Side-chain substitutions in a minibinder against a Fic family protein

The target is a Fic family protein from Nonomuraea endophytica.

Target sequence: MPEPLAGLRVEADLAGAEERVRELDGAFGRSLARSVLDVECLPSRVIRHWTSAPTSGEAVSRAHEALRRFERACAEGVRAPELTETRLLRAHAYLVGGGGVLRDGAAWVGGESPVTARFVAAPAEDVAPLVKDLVGFLARRDLPVLVQAGLAYAQLEFIHPFRDGNGRLGRWLLQVLPRRRRLVRRVMPPLGLFFVAHADRYFAAHQAFRDGDPGTWLAFFGAAAEECAATLLDRVGQ

Starting minibinder: MKESTEEDYEELEELIEENIDRVSPVGWIFGDSGYPKKFTFVPENPREMELLMSLIKNASSDSAKSFKELLDLFFDFVEE

Nothing here is measured in a laboratory: both the structures and the effect of each change are computer predictions.

The first variant combines W28G and F30K in the binder's second helix. Trp28 packs against the target's Trp108, Val109, Phe119, His160 and Phe203 and hydrogen-bonds to Glu157, while Phe30 lies against the target's Pro43, Ile47, Arg171, Gly192, Leu193 and Val196. Computed binding goes down sharply, and the starting design remains the reference. No reliable complex is predicted. Removing one aromatic ring and replacing another with a charge in greasy surroundings could each do harm, and the two effects cannot be separated.

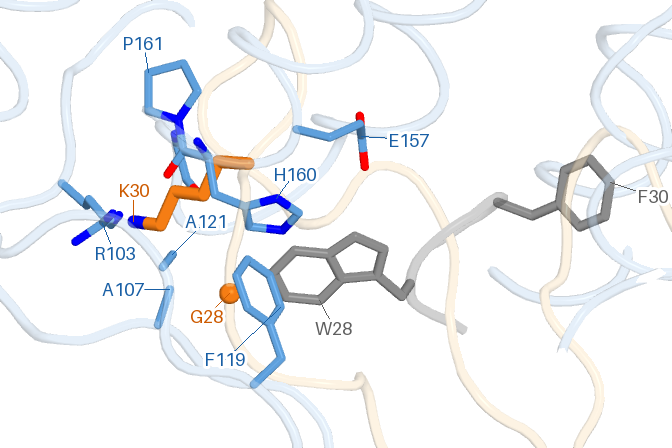
W28G and F30K with target residues including Phe119, Glu157 and His160; old side chains are gray, new ones orange and the target's blue. Only one of the repeated predictions is pictured each time, with dashes for its possible hydrogen bonds; the description keeps to bonds found in a majority of the models.

F67L alters the binder's fourth helix, where Phe67 rests on the target's Leu193, Phe194, Ala197, Cys228 and Thr231. The variant ranks far lower and has no dependable pose. Leucine is still hydrophobic, so the site probably depends on the size and flat shape of the ring.

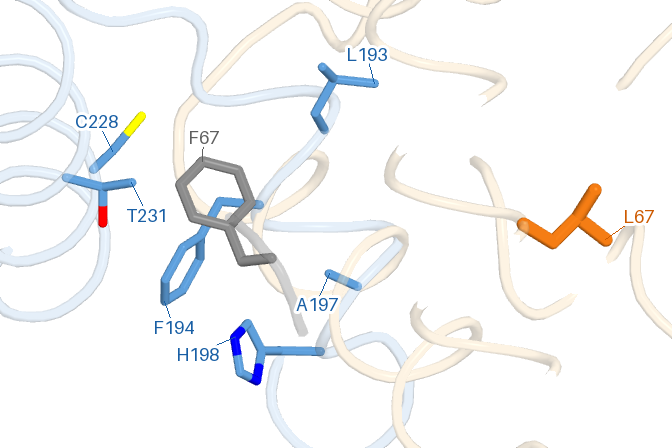
F67L with the target's Leu193, Phe194, Ala197, Cys228 and Thr231.

The next variant pairs F67W, at the same site, with D32E, in a binder loop where Asp32 sits near the like-charged Asp164 of the target. Computed binding goes down steeply, leaving the binder's placement uncertain. Tryptophan may be too bulky for a site fitted to phenylalanine, though the longer acid at position 32 could also be responsible.

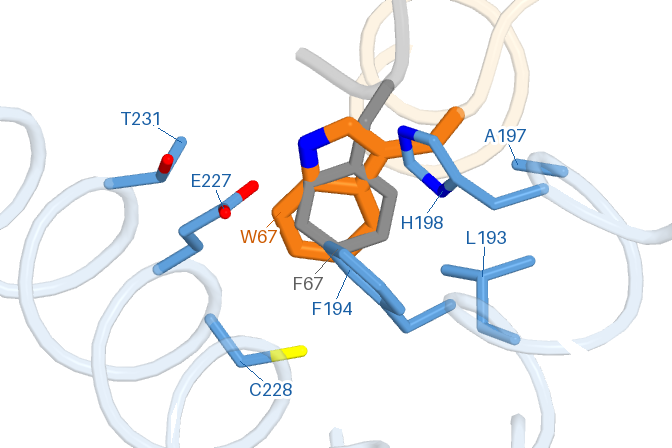
F67W with the target's Leu193, Phe194, Ala197, Glu227, Cys228 and Thr231.

K37S replaces a binder loop lysine that packs on the target's Glu112 and forms a salt bridge with it. This variant ranks higher and becomes the reference. Ser37 has no lasting contact with the target. Elsewhere, the binder's Asp32 gains a hydrogen bond to the backbone of target Arg168, and its Leu52 and Phe75 reach target Ile47 and Pro190, respectively, while its Trp28 leaves target Trp108. The salt bridge is evidently dispensable, and giving it up may let the binder settle better as a whole.

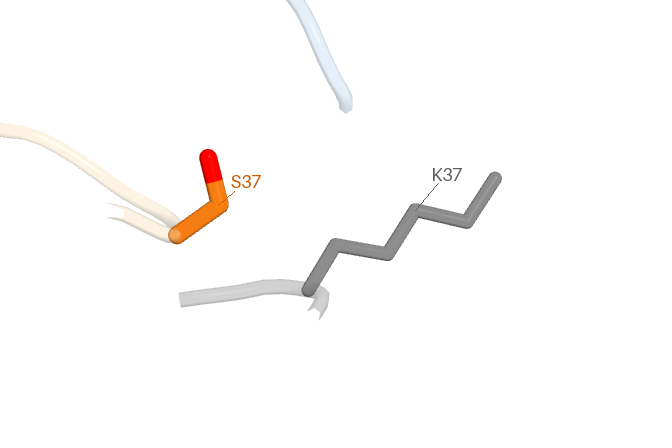
K37S, with no target residue near enough to be drawn.

With Ser37 in place, P43F changes a binder loop proline that only grazes the target's Val46. Computed binding goes down by a wide margin, and no trustworthy pose emerges. So slight a contact does not explain the loss. Proline restricts the backbone, and it may hold this loop in the shape its neighbors need.

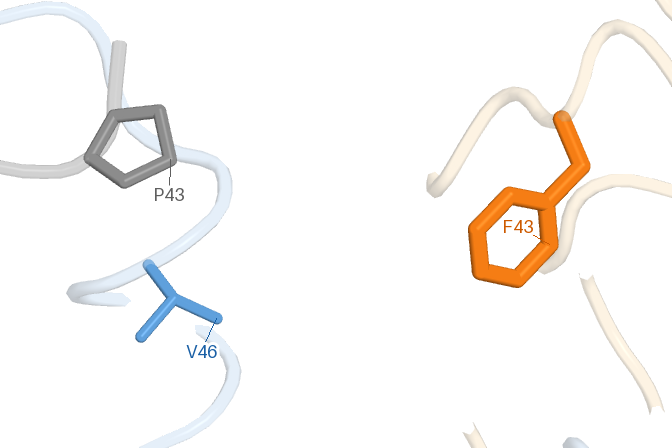
P43F beside the target's Val46.

F30A trims the binder ring that lies against the target's Pro43, Ile47, Arg171, Gly192, Leu193 and Val196. The variant ranks much lower. Ala30 hydrogen-bonds through its backbone to target Ser44 and Arg171, but its packing is reduced to Pro43. Although the binder's Leu55 now reaches target Val196, the likely lesson is that backbone bonds and small adjustments cannot replace a large hydrophobic side chain here.

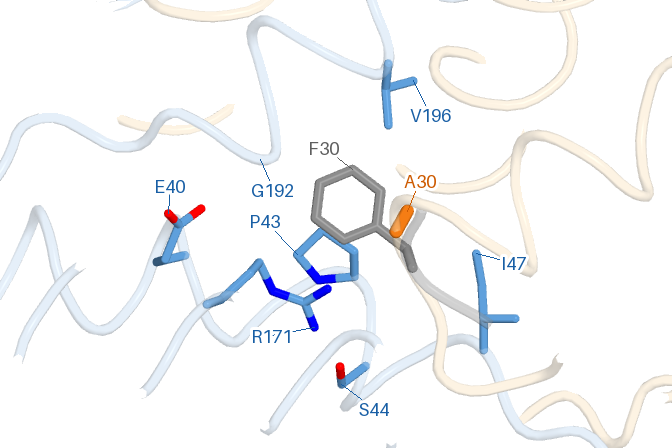
F30A with the target's Pro43, Ser44, Ile47, Arg171, Gly192 and Val196.

F30R revisits that ring, together with Y35L, which replaces a binder loop tyrosine resting on the target's Arg163. Computed binding again goes far down, with no credible arrangement of the two chains. Arginine would bring a positive charge among hydrophobic residues and close to target Arg171. That fits the other losses at position 30, but Y35L may contribute.

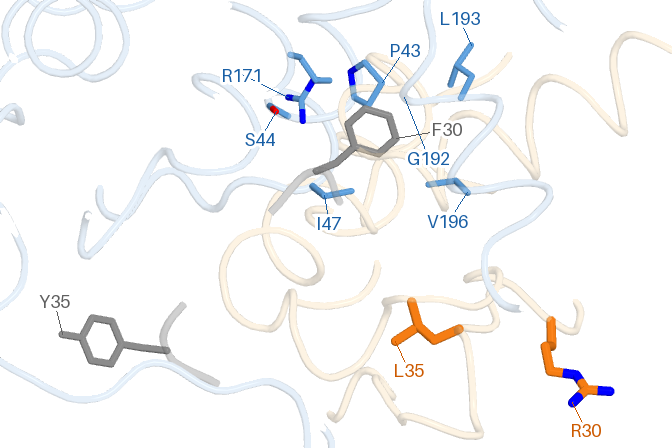
The F30R and Y35L variant, with target residues including Pro43, Ile47, Arg171 and Val196.

S33D and D62Q change two binder loops. Ser33 only brushes the target's His160, Arg163 and Asp164. Asp62 shares a backbone hydrogen bond with target Ala197, hydrogen-bonds to His198, and packs and forms a salt bridge with Arg201. The pair ranks far below the reference and yields no reliable complex. One substitution adds an acid near target Asp164 and the other removes an acid from beside target Arg201, so either could be costly.

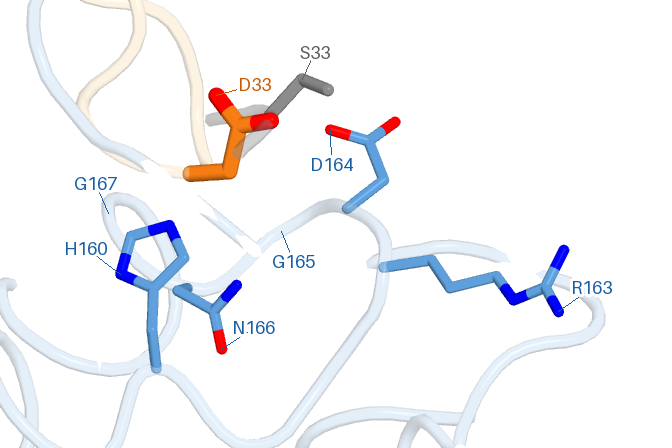
S33D with the target's His160, Arg163, Asp164 and Gly165.

S33N, made alone, puts a neutral amide in place of that lightly touching serine. Computed binding goes down heavily, and the pose is again undetermined. Added charge is therefore not needed for a loss at this position. The sparse contacts offer little explanation, but the loop may have room only for a small residue.

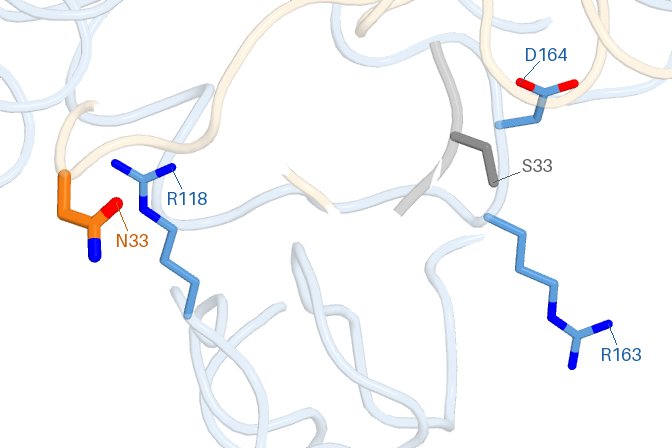
S33N with the target's Arg118, Arg163 and Asp164.

D62Q is then made by itself, replacing the aspartate that engages the target's Ala197, His198 and Arg201. It ranks lower, though less drastically than in combination with S33D. Gln62 holds no steady contact with the target, and the neighboring binder residue Ser61 loses its hydrogen bond to the backbone of target Ala197. The short acidic side chain appears to help seat this whole stretch of loop.

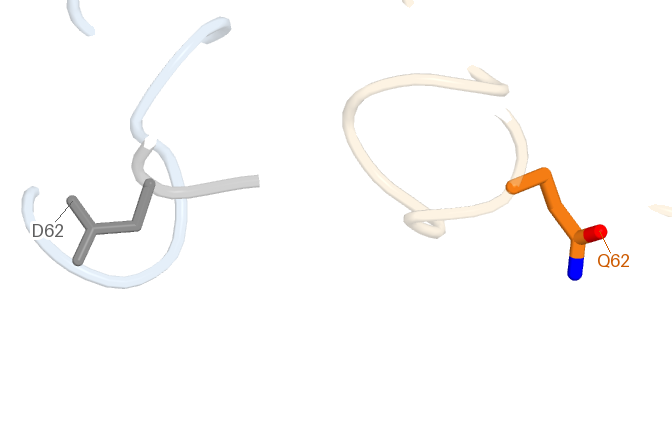
D62Q, with no target residue within drawing range.

F74L falls in the binder's fourth helix, where Phe74 covers the target's Val39, Leu42, Pro43 and Leu193. The drop in computed binding is large. Leu74 keeps the other partners but no longer reaches Leu42, and the salt bridge from binder Glu44 to target Arg45 is among the contacts lost elsewhere. As at position 67, leucine seems too small to do the work of the ring.

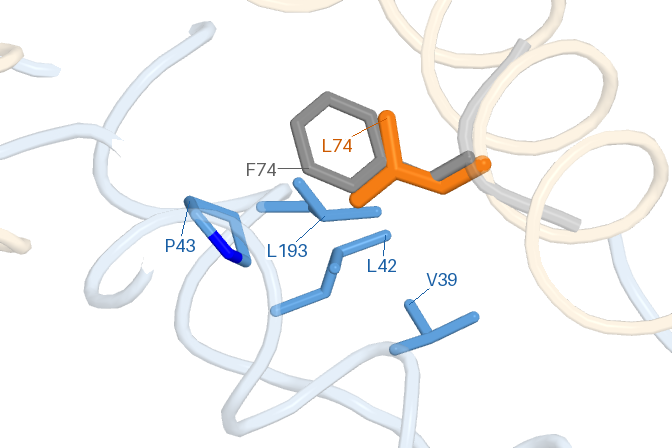
F74L with the target's Val39, Leu42, Pro43 and Leu193.

L55Q changes a leucine in the binder's third helix that packs on the target's Pro43. The variant ranks far lower, without a convincing pose. A polar amide is probably a poor match for this nonpolar contact, and it may also disturb the binder's own packing.

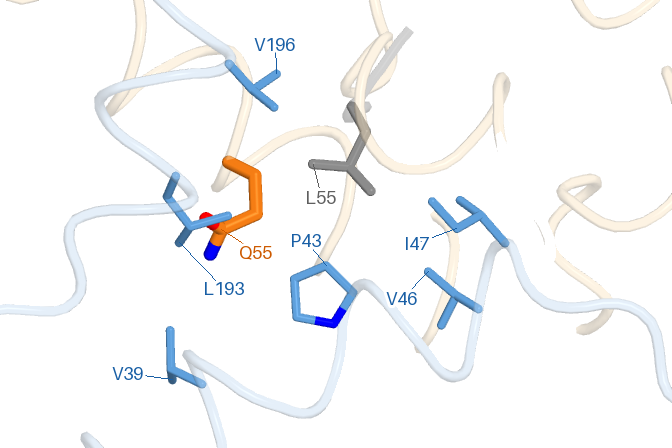
L55Q with target residues including Pro43, Ile47, Leu193 and Val196.

L55V replaces the same leucine, accompanied by S24D in the second helix, where the binder's Ser24 skims the target's Val109 and Gly110. Computed binding goes down a long way, and no firm placement is found. Valine is shorter and less suited to a helix, so leucine's shape may matter as well as its hydrophobicity, but the new acid at position 24 cannot be ruled out.

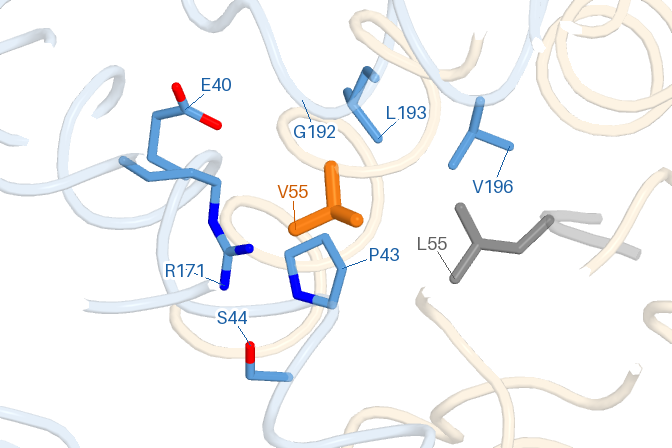
L55V with target residues including Pro43, Gly192, Leu193 and Val196.

S33Q, at the serine near the target's Arg163 and Asp164, comes with E48Y. The binder's Glu48, in the third helix, forms a salt bridge with target Arg45 and packs on Val46. This variant ranks well below the reference, a large loss with no dependable structure. The result is consistent with limited room at position 33, although removing the salt bridge could also account for it.

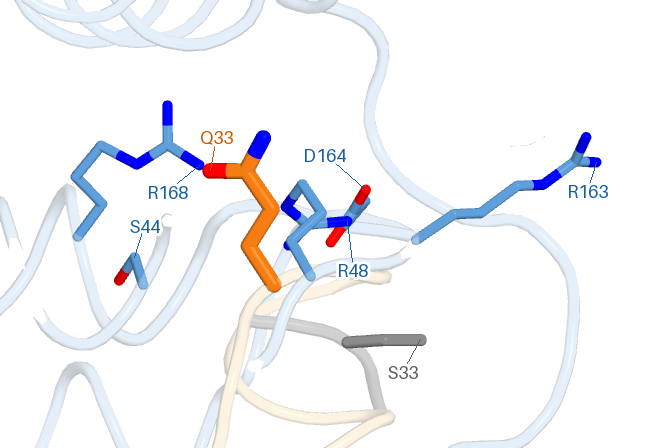
S33Q with the target's Ser44, Arg48, Arg163, Asp164 and Arg168.

I29V shortens a side chain in the binder's second helix. Ile29 packs on the target's Phe195, Val196 and Tyr202, and its backbone hydrogen-bonds to Arg171. Computed binding goes down. Val29 retains all these partners and even adds target Gly192, so the contacts do not explain the decline. The smaller side chain may simply fill the space less snugly.

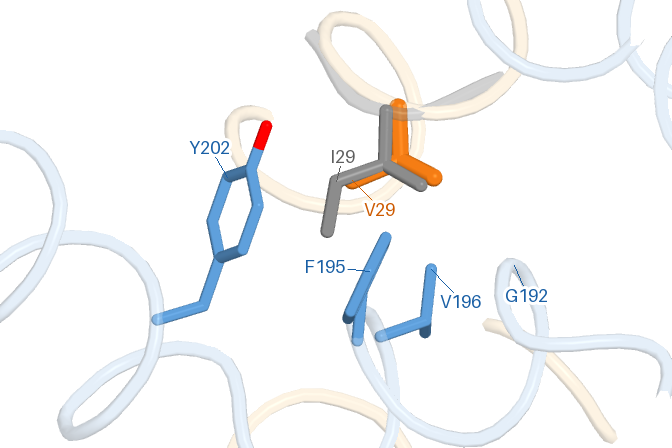
I29V with the target's Gly192, Phe195, Val196 and Tyr202.

P25K and W28D introduce two charges into the same helix. In the reference, Pro25 touches the target's Ala199, and Trp28 packs on its Val109, Phe119 and His160. Computed binding goes up, and both substitutions enter the reference. Lys25 forms a salt bridge with target Asp200 and lies along Ala199 and Phe203. Asp28 pairs with target Arg118 and touches Val109 and Phe203. The binder's Ile29 also reaches target Ala199 and Phe203, while its Phe30 lets go of target Leu193 and Ser44. Complementary charges plausibly outweigh the lost tryptophan packing, though neither substitution can be credited alone. Since Trp28 is replaceable, F30K looks the likelier cause of the first variant's loss.

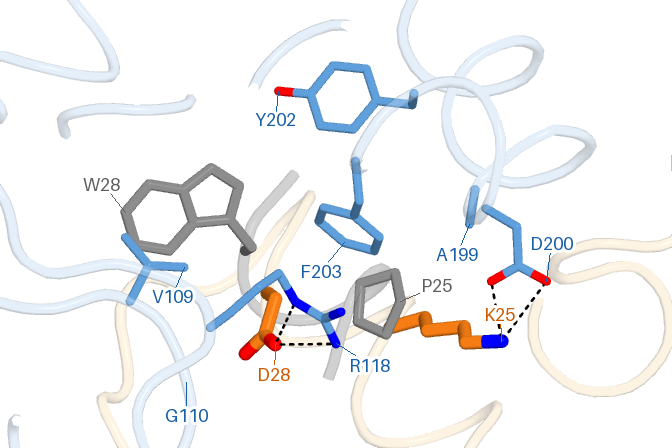
P25K and W28D with the target's Val109, Arg118, Ala199, Asp200 and Phe203.

D62G removes the side chain of the binder's Asp62, which in the new reference hydrogen-bonds to target His198 and, backbone to backbone, to Ala197. The variant ranks far lower and cannot be placed reliably. Glycine gives up the side-chain bond and probably loosens the loop. Together with D62Q, this suggests that aspartate's length and polar group both suit the site.

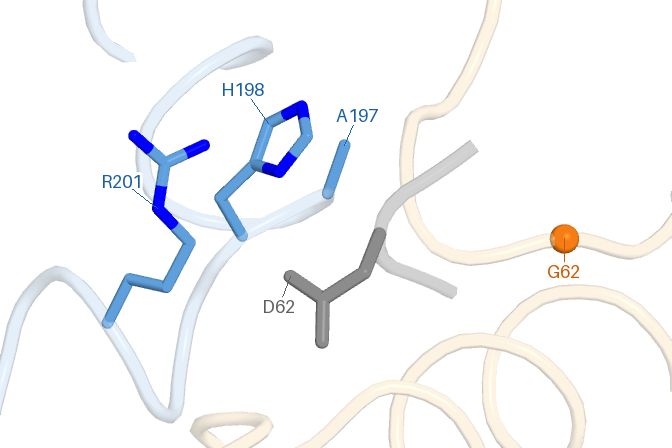
D62G with the target's Ala197, His198 and Arg201.

The best design overall carries K37S, P25K and W28D. It ranks far higher than the starting design, and its interface is predicted with confidence.

Final minibinder: MKESTEEDYEELEELIEENIDRVSKVGDIFGDSGYPSKFTFVPENPREMELLMSLIKNASSDSAKSFKELLDLFFDFVEE

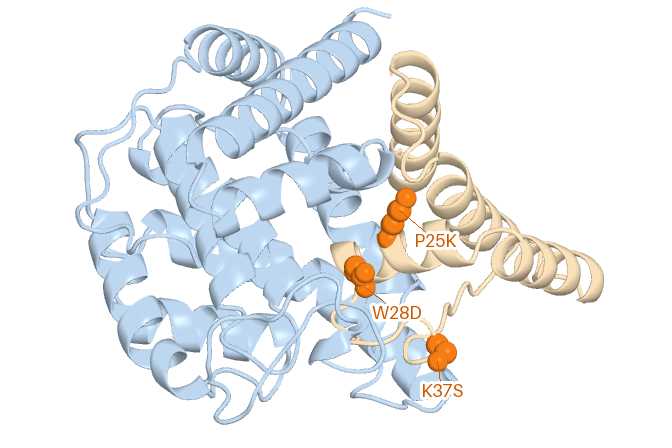
The final complex, with the target pale blue, the binder pale orange and the side chains that differ from the start as orange spheres.

Against this target, the predictions favor a closely fitted hydrophobic center. On the binder, that means phenylalanine at position 30, facing target Pro43, Ile47 and Val196; at 67, facing target Leu193, Phe194 and Cys228; and at 74, facing target Val39, Leu42 and Pro43. Isoleucine is preferred at 29, against target Phe195 and Tyr202, and leucine at 55. The binder's Leu71, Phe75 and Val78 extend this surface, though no variant tests them.

Around that center, the predictions favor charges matched to the target: lysine at binder position 25 for Asp200 together with aspartate at 28 for Arg118, and aspartate at 62 beside His198. Binder acids also pair with target Arg45 and Arg235, but their individual worth is unknown, and the advantage of serine over lysine at 37 shows that a salt bridge need not help. The changes to avoid are shrinking the central hydrophobic side chains, making them polar, enlarging the binder's Ser33 or replacing its Pro43. Even residues that hardly meet the target can be important to predicted binding.